# Design review of a nanobody against a Herbaspirillum monooxygenase

The target was an antibiotic biosynthesis monooxygenase from an unclassified Herbaspirillum.

Target sequence: MSSSSASSTSAVVFRVDKFVVPAASLDAFITRLRYVHAILVDLPGSVQRHILSQIGGDGEFNVVTFLEWADIDAMTAAVTHVQKRFAEDGFDPKKMVADLGIRADQGFYQKA

Starting nanobody, numbered sequentially along the chain: QVQLQESGGGSVQAGGSLRLSCVASGSASFFLRTDWYRQAPGKQRELVAGIFLDGSTNYGDFVKGRFTISRDNAKNTVYLQMDSLKPEDTAVYYCAASNDQWGFTDPAYWGHGTQVTVSS

The predicted pose of the binder on its target:
């Protein structure tokens, strides 16, 4: 039986975000993603980080980010940490995505 | 499907208090963030408050300590306690939920809204 959320936030969590990124926007977006992943590398519970570019297939998403977190608490703490950093930097991620013409499909998962 | 349902709206006099509730139902039990937004007639929606899974919170600048967002995970409910209400707080208040970790997009899930009316 899967653990309850109160006691079981210890299950490994995968965060998979998929993006449609116009060609003219790729360098700017990937640069921002690398900045974020550089922050994540030293955060507690960050297990894996990948920024993936499409090299084939019929899927519409040409950029995918893959993150593995030790548990949902680690993932959530990282989210708030990064968003706070963005606010401190005066960076507006929603404006950037709109200006660059990016669409996103975002979710988090556990092993089946 | 995820559904969000607001309640607790109504009419109060300036200086009064209201507590809004947002109950989530459906198959997904986890959101990275749940927010309250508001929209006054003729204005754009604006963030009132947000709460993350870890309990951390943020507030729109206009709130100035008057509102408090909180969560009860056992009831799958997020609350907005609104104190010291002003006529300017009159709006439809929306619950919204997001799995957007970096702030790239607007929330994917929205309730239908609950009216708050503050008379002077």
């Amino acid at each position: 039986m899967s653990s309850s959320s109160a006691s079981s936030t210890s299950a490994v969590v995968f965060r998979v975000d998929k993006f449609v990124v116009p060609a003219a926007s790729l360098d700017a977006f990937i640069t921002r993603l690398r900045y974020v992943h550089a922050i994540l590398v030293d955060l507690p519970g960050s297990v894996q980080r990948h920024i993936l570019s499409q090299i084939g297939g019929d899927g519409e998403f040409n950029v995918v980010t893959f993150l593995e977190w030790a548990d949902i608490d680690a993932m959530t703490a990282a989210v708030t940490h990064v968003q706070k950093r963005f606010a401190e930097d005066g960076f507006d991620p929603k404006k950037m995505v709109a200006d660059l013409g990016i669409r996103a499909d975002q979710g988090f998962y556990q092993k089946a | 499907q995820v559904q969000l349902q607001e309640s607790g709206g109504g009419s109060v006099q300036a200086g009064g208090s209201l507590r809004l509730s947002c109950v989530a139902s459906g198959s997904a039990s986890f959101f990275l963030r749940t927010d309250w937004y508001r929209q006054a007639p003729g204005k754009q929606r604006e963030l009132v408050a947000g709460i993350f899974l870890d309990g951390s919170t943020n507030y729109g600048d206009f709130v100035k300590g008057r509102f408090t967002i909180s969560r009860d995970n056992a009831k799958n409910t997020v609350y907005l306690q609104m104190d010291s209400l002003k006529p300017e707080d009159t709006a439809v208040y929306y619950c919204a939920a997001s799995n957007d970790q970096w702030g790239f997009t607007d929330p994917a899930y929205w309730g239908h809204g609950t009216q708050v009316t503050v008379s002077s």

All structures and binding outcomes described here were computed predictions, with no measurements behind them.

## CDR1 and CDR3 against the target's strands and helices

The first mutant combined Phe30Pro in the binder's CDR1 with Thr105Gly in CDR3. Phe30 had rested against target Ile72 and Phe108, and Thr105 had hydrogen-bonded to target Gln106. The pair was predicted to weaken binding greatly, so the starting design remained the parent sequence. No reliable bound arrangement emerged. Lost side-chain contacts or altered loop geometry could have been responsible, and neither mutation could be singled out.

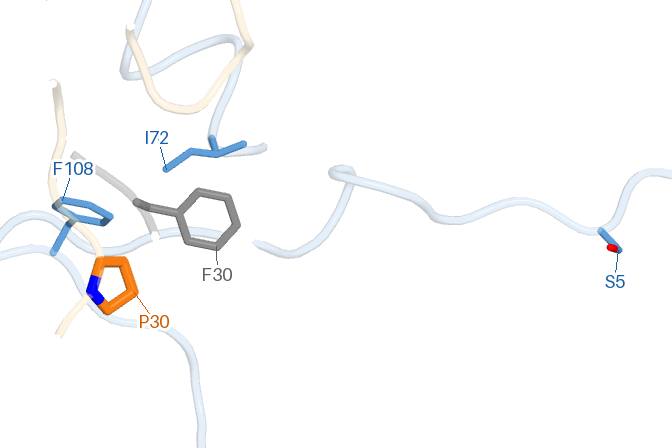
Phe30Pro near target Ile72 and Phe108, with the old side chain in gray, the new one in orange and target residues in blue. In every panel, a dashed line is a polar contact in that particular model; the description keeps to bonds found in a majority of the models.

Phe104Trp enlarged a CDR3 ring that sat among target Phe19, Phe29, Leu33, Pro93, Met96 and Val97. This mutant ranked better and became the parent sequence. Tryptophan kept the contacts with Phe19, Phe29, Pro93 and Val97, and exchanged Leu33 and Met96 for Arg32 and Phe91. Its broader ring probably filled this largely nonpolar, aromatic pocket more completely.

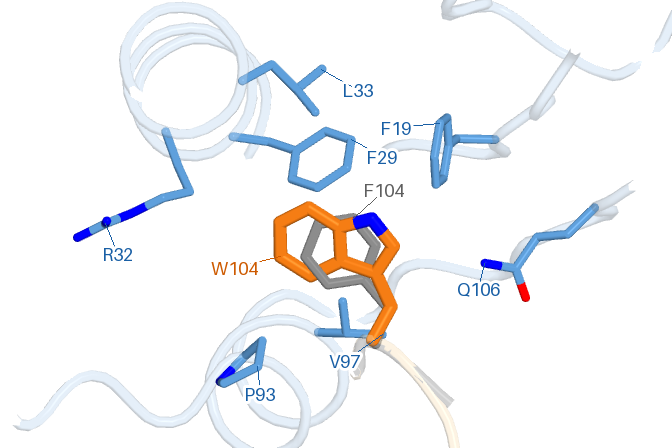
Phe104Trp among target Phe19, Phe29, Arg32, Leu33, Pro93 and Val97.

Asp100Glu added a methylene to a binder side chain that lay against target Gln106 and hydrogen-bonded to it. The mutation was computed to be strongly unfavorable and was dropped. Glutamate made the same kinds of contact with Gln106, so the contacts did not explain the loss. Keeping the negative charge was evidently not enough.

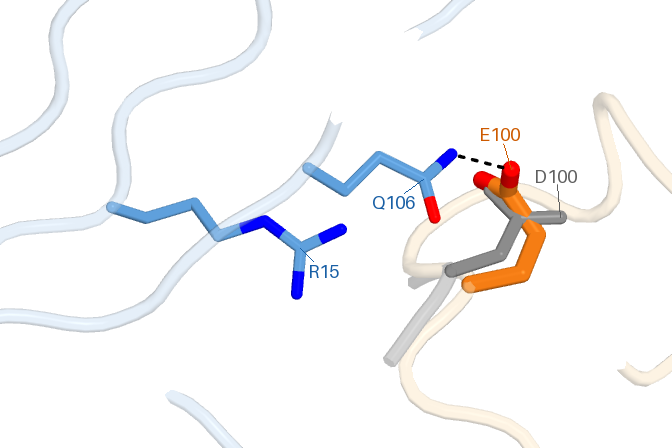
Asp100Glu beside target Arg15 and Gln106.

## CDR2 and the base of CDR3

Asp54Lys in CDR2 came with Asn99Ser in CDR3. Asp54 had touched target Thr76, while Asn99 had met target Phe108 and formed a backbone hydrogen bond with target Arg15. The mutant underperformed the parent sequence in silico and was set aside. Both positions kept their partners, and Lys54 also reached target Asp73. Elsewhere, binder Leu53 lost target Ile72 and binder Trp104 lost target Arg32, which may have contributed, though the effect could not be assigned to either mutation.

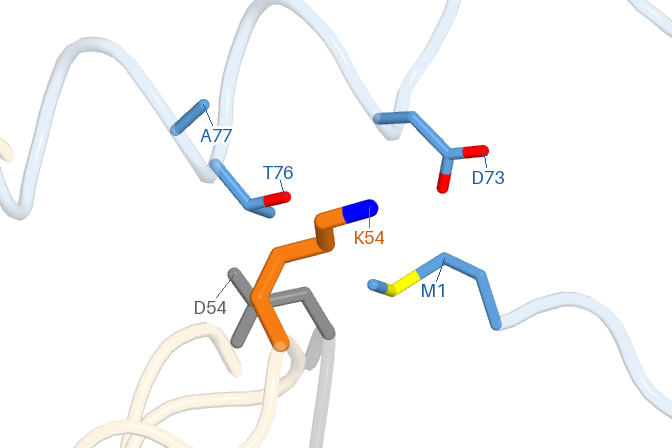
Asp54Lys next to target Asp73, Thr76 and Ala77.

## The tip of CDR3

Trp104Leu put a branched aliphatic side chain where the binder's indole had contacted target Phe19, Phe29, Arg32, Phe91, Pro93 and Val97. It ranked far worse, and tryptophan stayed. The complex could not be modelled with confidence. Since both phenylalanine and tryptophan had been accommodated, the pocket seemed to need a large, flat ring as well as hydrophobicity.

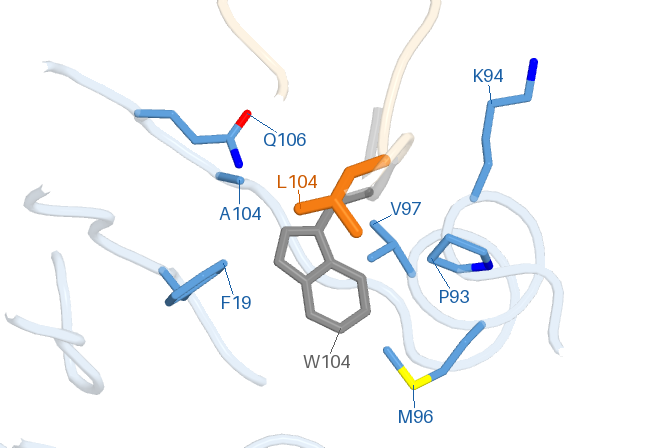
Trp104Leu with target Phe19, Pro93, Lys94, Met96 and Val97.

Next door, Gly103Pro changed a binder residue whose backbone hydrogen-bonded to the backbone of target Lys94. A large loss of binding was predicted, and glycine was retained. The mutant had no dependable placement on the target. Proline lacks an amide hydrogen and cannot adopt many of glycine's backbone angles, so it may have disrupted that bond or the turn between Trp102 and Trp104.

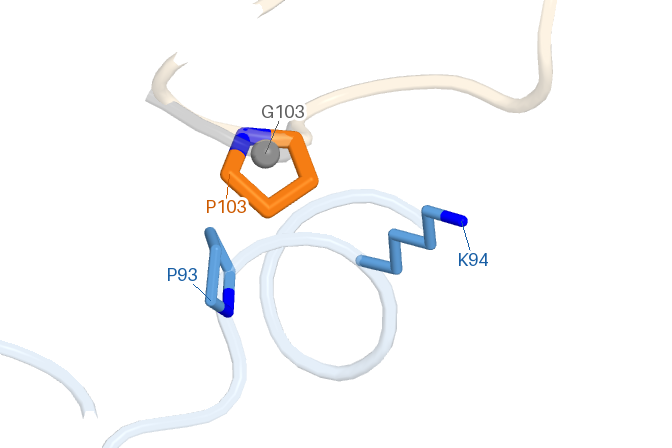
Gly103Pro beside target Pro93 and Lys94.

Trp104Gln placed a flexible amide at the binder position enclosed by target Phe19, Phe29, Phe91 and their neighbors. This mutation was predicted to be highly deleterious and was not kept. No trustworthy contacts could be read from the model. Glutamine can donate a hydrogen bond, as tryptophan can, but it probably offered too little nonpolar surface for the pocket.

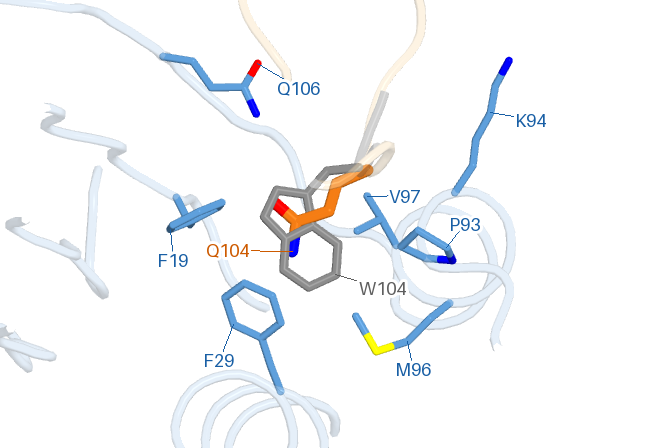
Trp104Gln amid target Phe19, Phe29, Pro93, Met96 and Val97.

Trp102Met replaced the other tryptophan at the loop's tip, which lay against Val36, Leu40, Ala78, Val79 and Val82 on the target's helices. The mutant underperformed by a wide margin in silico, leaving the parent sequence unchanged. Its binding mode was unresolved. Methionine is hydrophobic, but a thin, flexible chain likely could not cover this aliphatic surface as a rigid indole did.

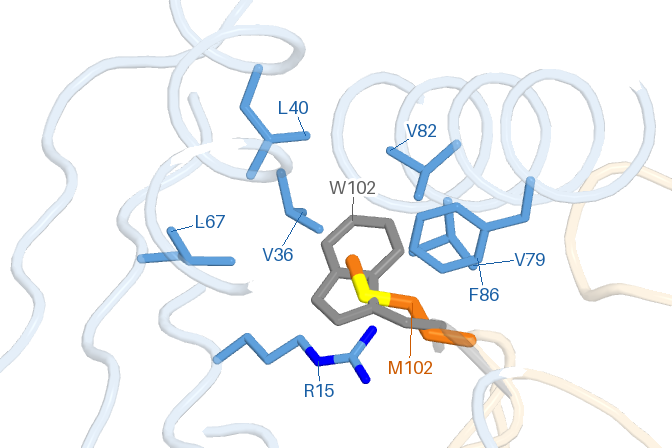
Trp102Met facing target Val36, Leu40, Leu67, Val79, Val82 and Phe86.

## CDR1, CDR2 and the surface around target Ile72

Phe30Tyr and Thr105Ser were tested together. In the parent sequence, Phe30 contacted target Ile72 and Phe108, while Thr105 now only grazed target Lys94, Ala104 and Gln106. The pair was predicted to be neutral and was not carried forward. Tyr30 just brushed Phe108, and Ser105 made only light contact with Lys94 and Gln106. Binder Leu53 shifted from target Thr76 to Phe108, and binder Trp104 lost target Arg32. Close packing by Phe30 therefore appeared dispensable.

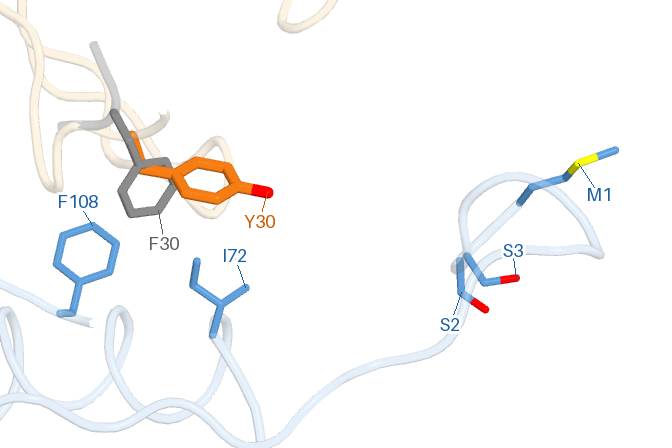
Phe30Tyr near target Ile72, Phe108 and the target's N-terminal residues.

Leu53Ser and Asp54Asn altered adjacent CDR2 residues, both of which had touched target Thr76, with Leu53 also reaching target Ile72. The mutant ranked about level with the parent sequence, which was retained. Ser53 hydrogen-bonded to Thr76, Asn54 stayed against it, and binder Phe52 gained contact with it. These interactions may have offset the lost leucine packing, and the charge at position 54 seemed unnecessary.

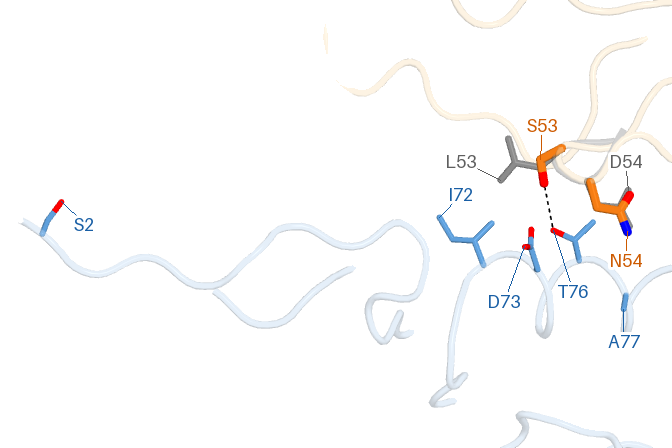
Leu53Ser and Asp54Asn along target Ile72, Asp73, Thr76 and Ala77.

## CDR3 and neighboring CDR1 residues

Ala97Ile was paired with Asp100Asn. Binder Ala97 had no persistent contact with the target, whereas Asp100 leaned on target Gln106 and hydrogen-bonded to it. The combination was computed to be very unfavorable and was discarded. It gave no credible model of the complex. Extra bulk at the base of CDR3 might have displaced the loop, or the carboxylate might have been needed, and this mutant could not distinguish the two.

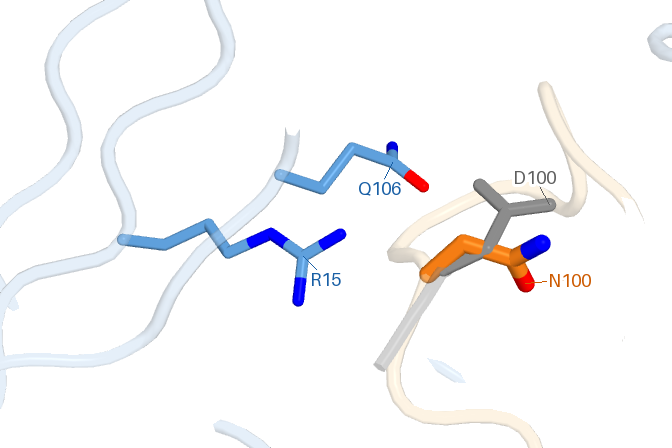
Asp100Asn with target Arg15 and Gln106.

Arg33Gln removed a positive charge from a CDR1 residue that only skimmed target Gln83. Predicted binding was essentially unchanged, and arginine stayed in the parent sequence. Gln33 made no lasting contact with the target, consistent with a position that contributed little to the interface.

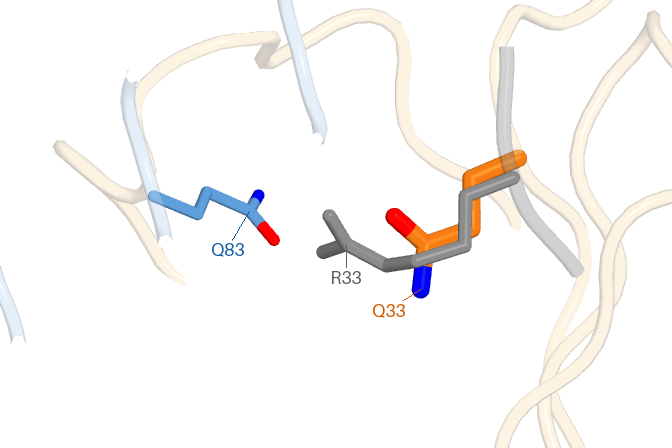
Arg33Gln near target Gln83.

Leu32Val shortened a CDR1 side chain that touched target Thr76, Val79 and Phe108. It came with Asn99Asp, at the binder residue that contacted Phe108 and shared a backbone hydrogen bond with target Arg15. Together they were predicted to weaken binding, and neither was kept. Asp99 preserved asparagine's contacts, but Val32 reached only Val79, and binder Trp102 lost target Ala78. Reduced packing was a plausible cause, although the new charge could also have mattered.

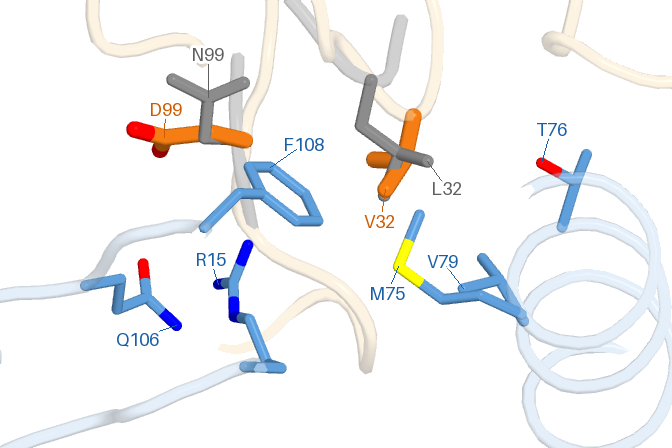
Leu32Val and Asn99Asp with target Arg15, Thr76, Val79 and Phe108.

Trp104Asp introduced a short acidic side chain where the binder's ring had met target Phe19, Phe29, Pro93 and the rest of that pocket. It ranked far below the parent sequence and was rejected. The nanobody could not be placed reliably. The likely costs were lost aromatic packing and the removal of water from a carboxylate in mostly nonpolar surroundings.

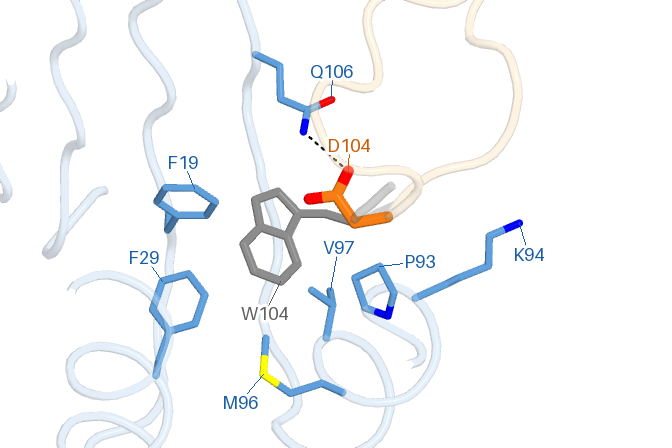
Trp104Asp among target Phe19, Phe29, Pro93, Met96 and Val97.

Asp100Gln exchanged the binder's acidic hydrogen-bond partner for target Gln106 with a longer, neutral amide. The mutation was predicted to be severely deleterious, so aspartate remained. No convincing bound structure was obtained. Taken with the glutamate result, this suggested that aspartate's short reach mattered, while the role of its charge remained unsettled.

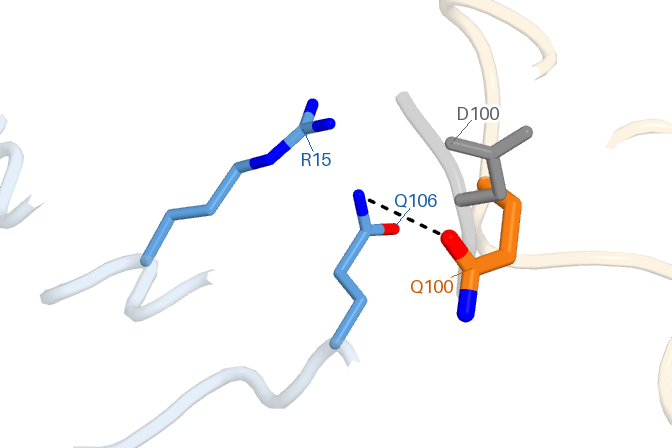
Asp100Gln next to target Arg15 and Gln106.

## The patch around target Thr76 and Phe108

Phe30Leu and Phe52Leu replaced aromatic rings in CDR1 and CDR2. Phe30 had lain against target Ile72 and Phe108, and Phe52 against target Val79. The mutant outperformed the parent sequence by a large margin in silico and took its place. Leu30 kept only Phe108, while Leu52 contacted both Thr76 and Val79. Binder Leu53 lost Thr76, and binder Gln101 gained a hydrogen bond to the backbone of target Met75. The smaller side chains may have let the loops settle better against the helix, but neither mutation was tested alone.

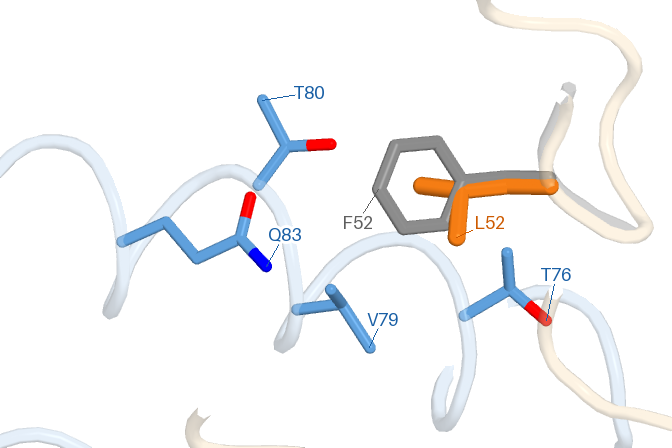
Phe52Leu against target Thr76, Val79, Thr80 and Gln83.

Leu53Ile moved the branch point of a binder side chain that now touched target Ile72 and Phe108. It was computed to be neutral and was not adopted. Isoleucine held both contacts and added target Thr76, while binder Leu32 lost its own contact with Thr76. The gain and loss may simply have cancelled.

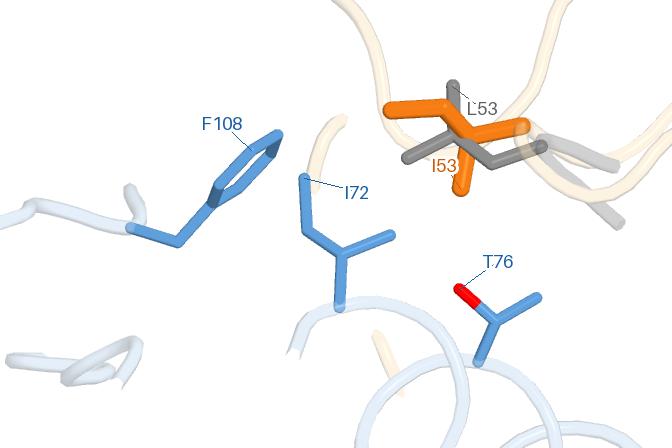
Leu53Ile beside target Ile72, Thr76 and Phe108.

Asp54Asn was combined with Thr105Ser. In this parent sequence, Asp54 rested on target Thr76 and Thr105 hydrogen-bonded to target Gln106. The mutant ranked about the same, and the parent sequence stood. Asn54 kept its contact, Ser105 only grazed Gln106, and binder Gln101 gained a backbone hydrogen bond with target Gln83. As in their earlier pairings, both conservative mutations appeared tolerated.

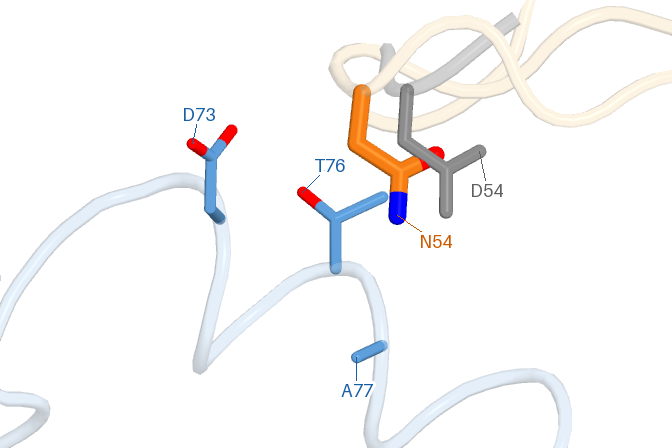
Asp54Asn alongside target Asp73, Thr76 and Ala77.

## The interface as a whole

The best design carried Phe30Leu, Phe52Leu and Phe104Trp. It ranked far better than the starting nanobody, and its interface was predicted with moderate confidence.

Final sequence: QVQLQESGGGSVQAGGSLRLSCVASGSASLFLRTDWYRQAPGKQRELVAGILLDGSTNYGDFVKGRFTISRDNAKNTVYLQMDSLKPEDTAVYYCAASNDQWGWTDPAYWGHGTQVTVSS

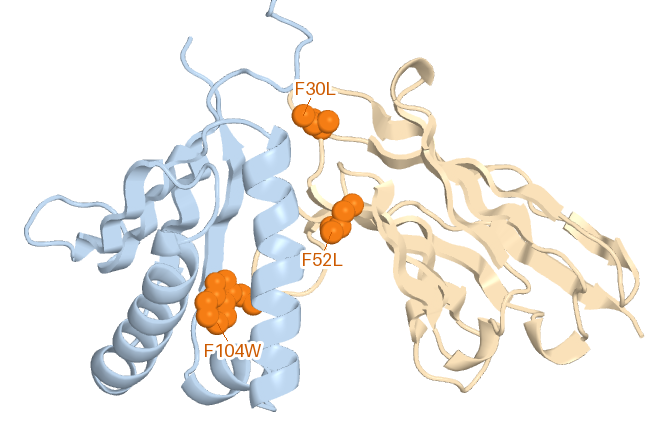
The final complex, with the target in pale blue, the binder in pale orange and the side chains changed from the start as orange spheres.

The predictions favored a binder anchored by CDR3. Binder position 104 called for a large aromatic side chain in the pocket around target Phe19, Phe29, Pro93 and Val97, with tryptophan ahead of phenylalanine. Tryptophan was also favored at 102, against target Val36, Leu40, Ala78 and Val82. Between them, Gly103 supplied a backbone hydrogen bond to target Lys94, and the short Asp100 was the preferred partner for target Gln106.

In CDR1 and CDR2, the predictions favored leucines at 30 and 52, taken together, against target Phe108, Thr76 and Val79. They also supported keeping binder Leu32 and Asn99, though that evidence came only from double mutants. Binder positions 33, 53, 54 and 105 were more permissive, accepting glutamine, serine or isoleucine, asparagine, and serine, respectively, without predicted gain.

The clearest mutations to avoid, by these predictions, were leucine, glutamine or aspartate at 104, methionine at 102, proline at 103, and the longer glutamate or glutamine at 100. Phe30Pro with Thr105Gly and Ala97Ile with Asp100Asn were strongly disfavored as pairs, and Asp54Lys with Asn99Ser less severely. Overall, the models favored two large rings flanking a glycine at the CDR3 tip, supported by medium-sized aliphatic side chains in the other loops.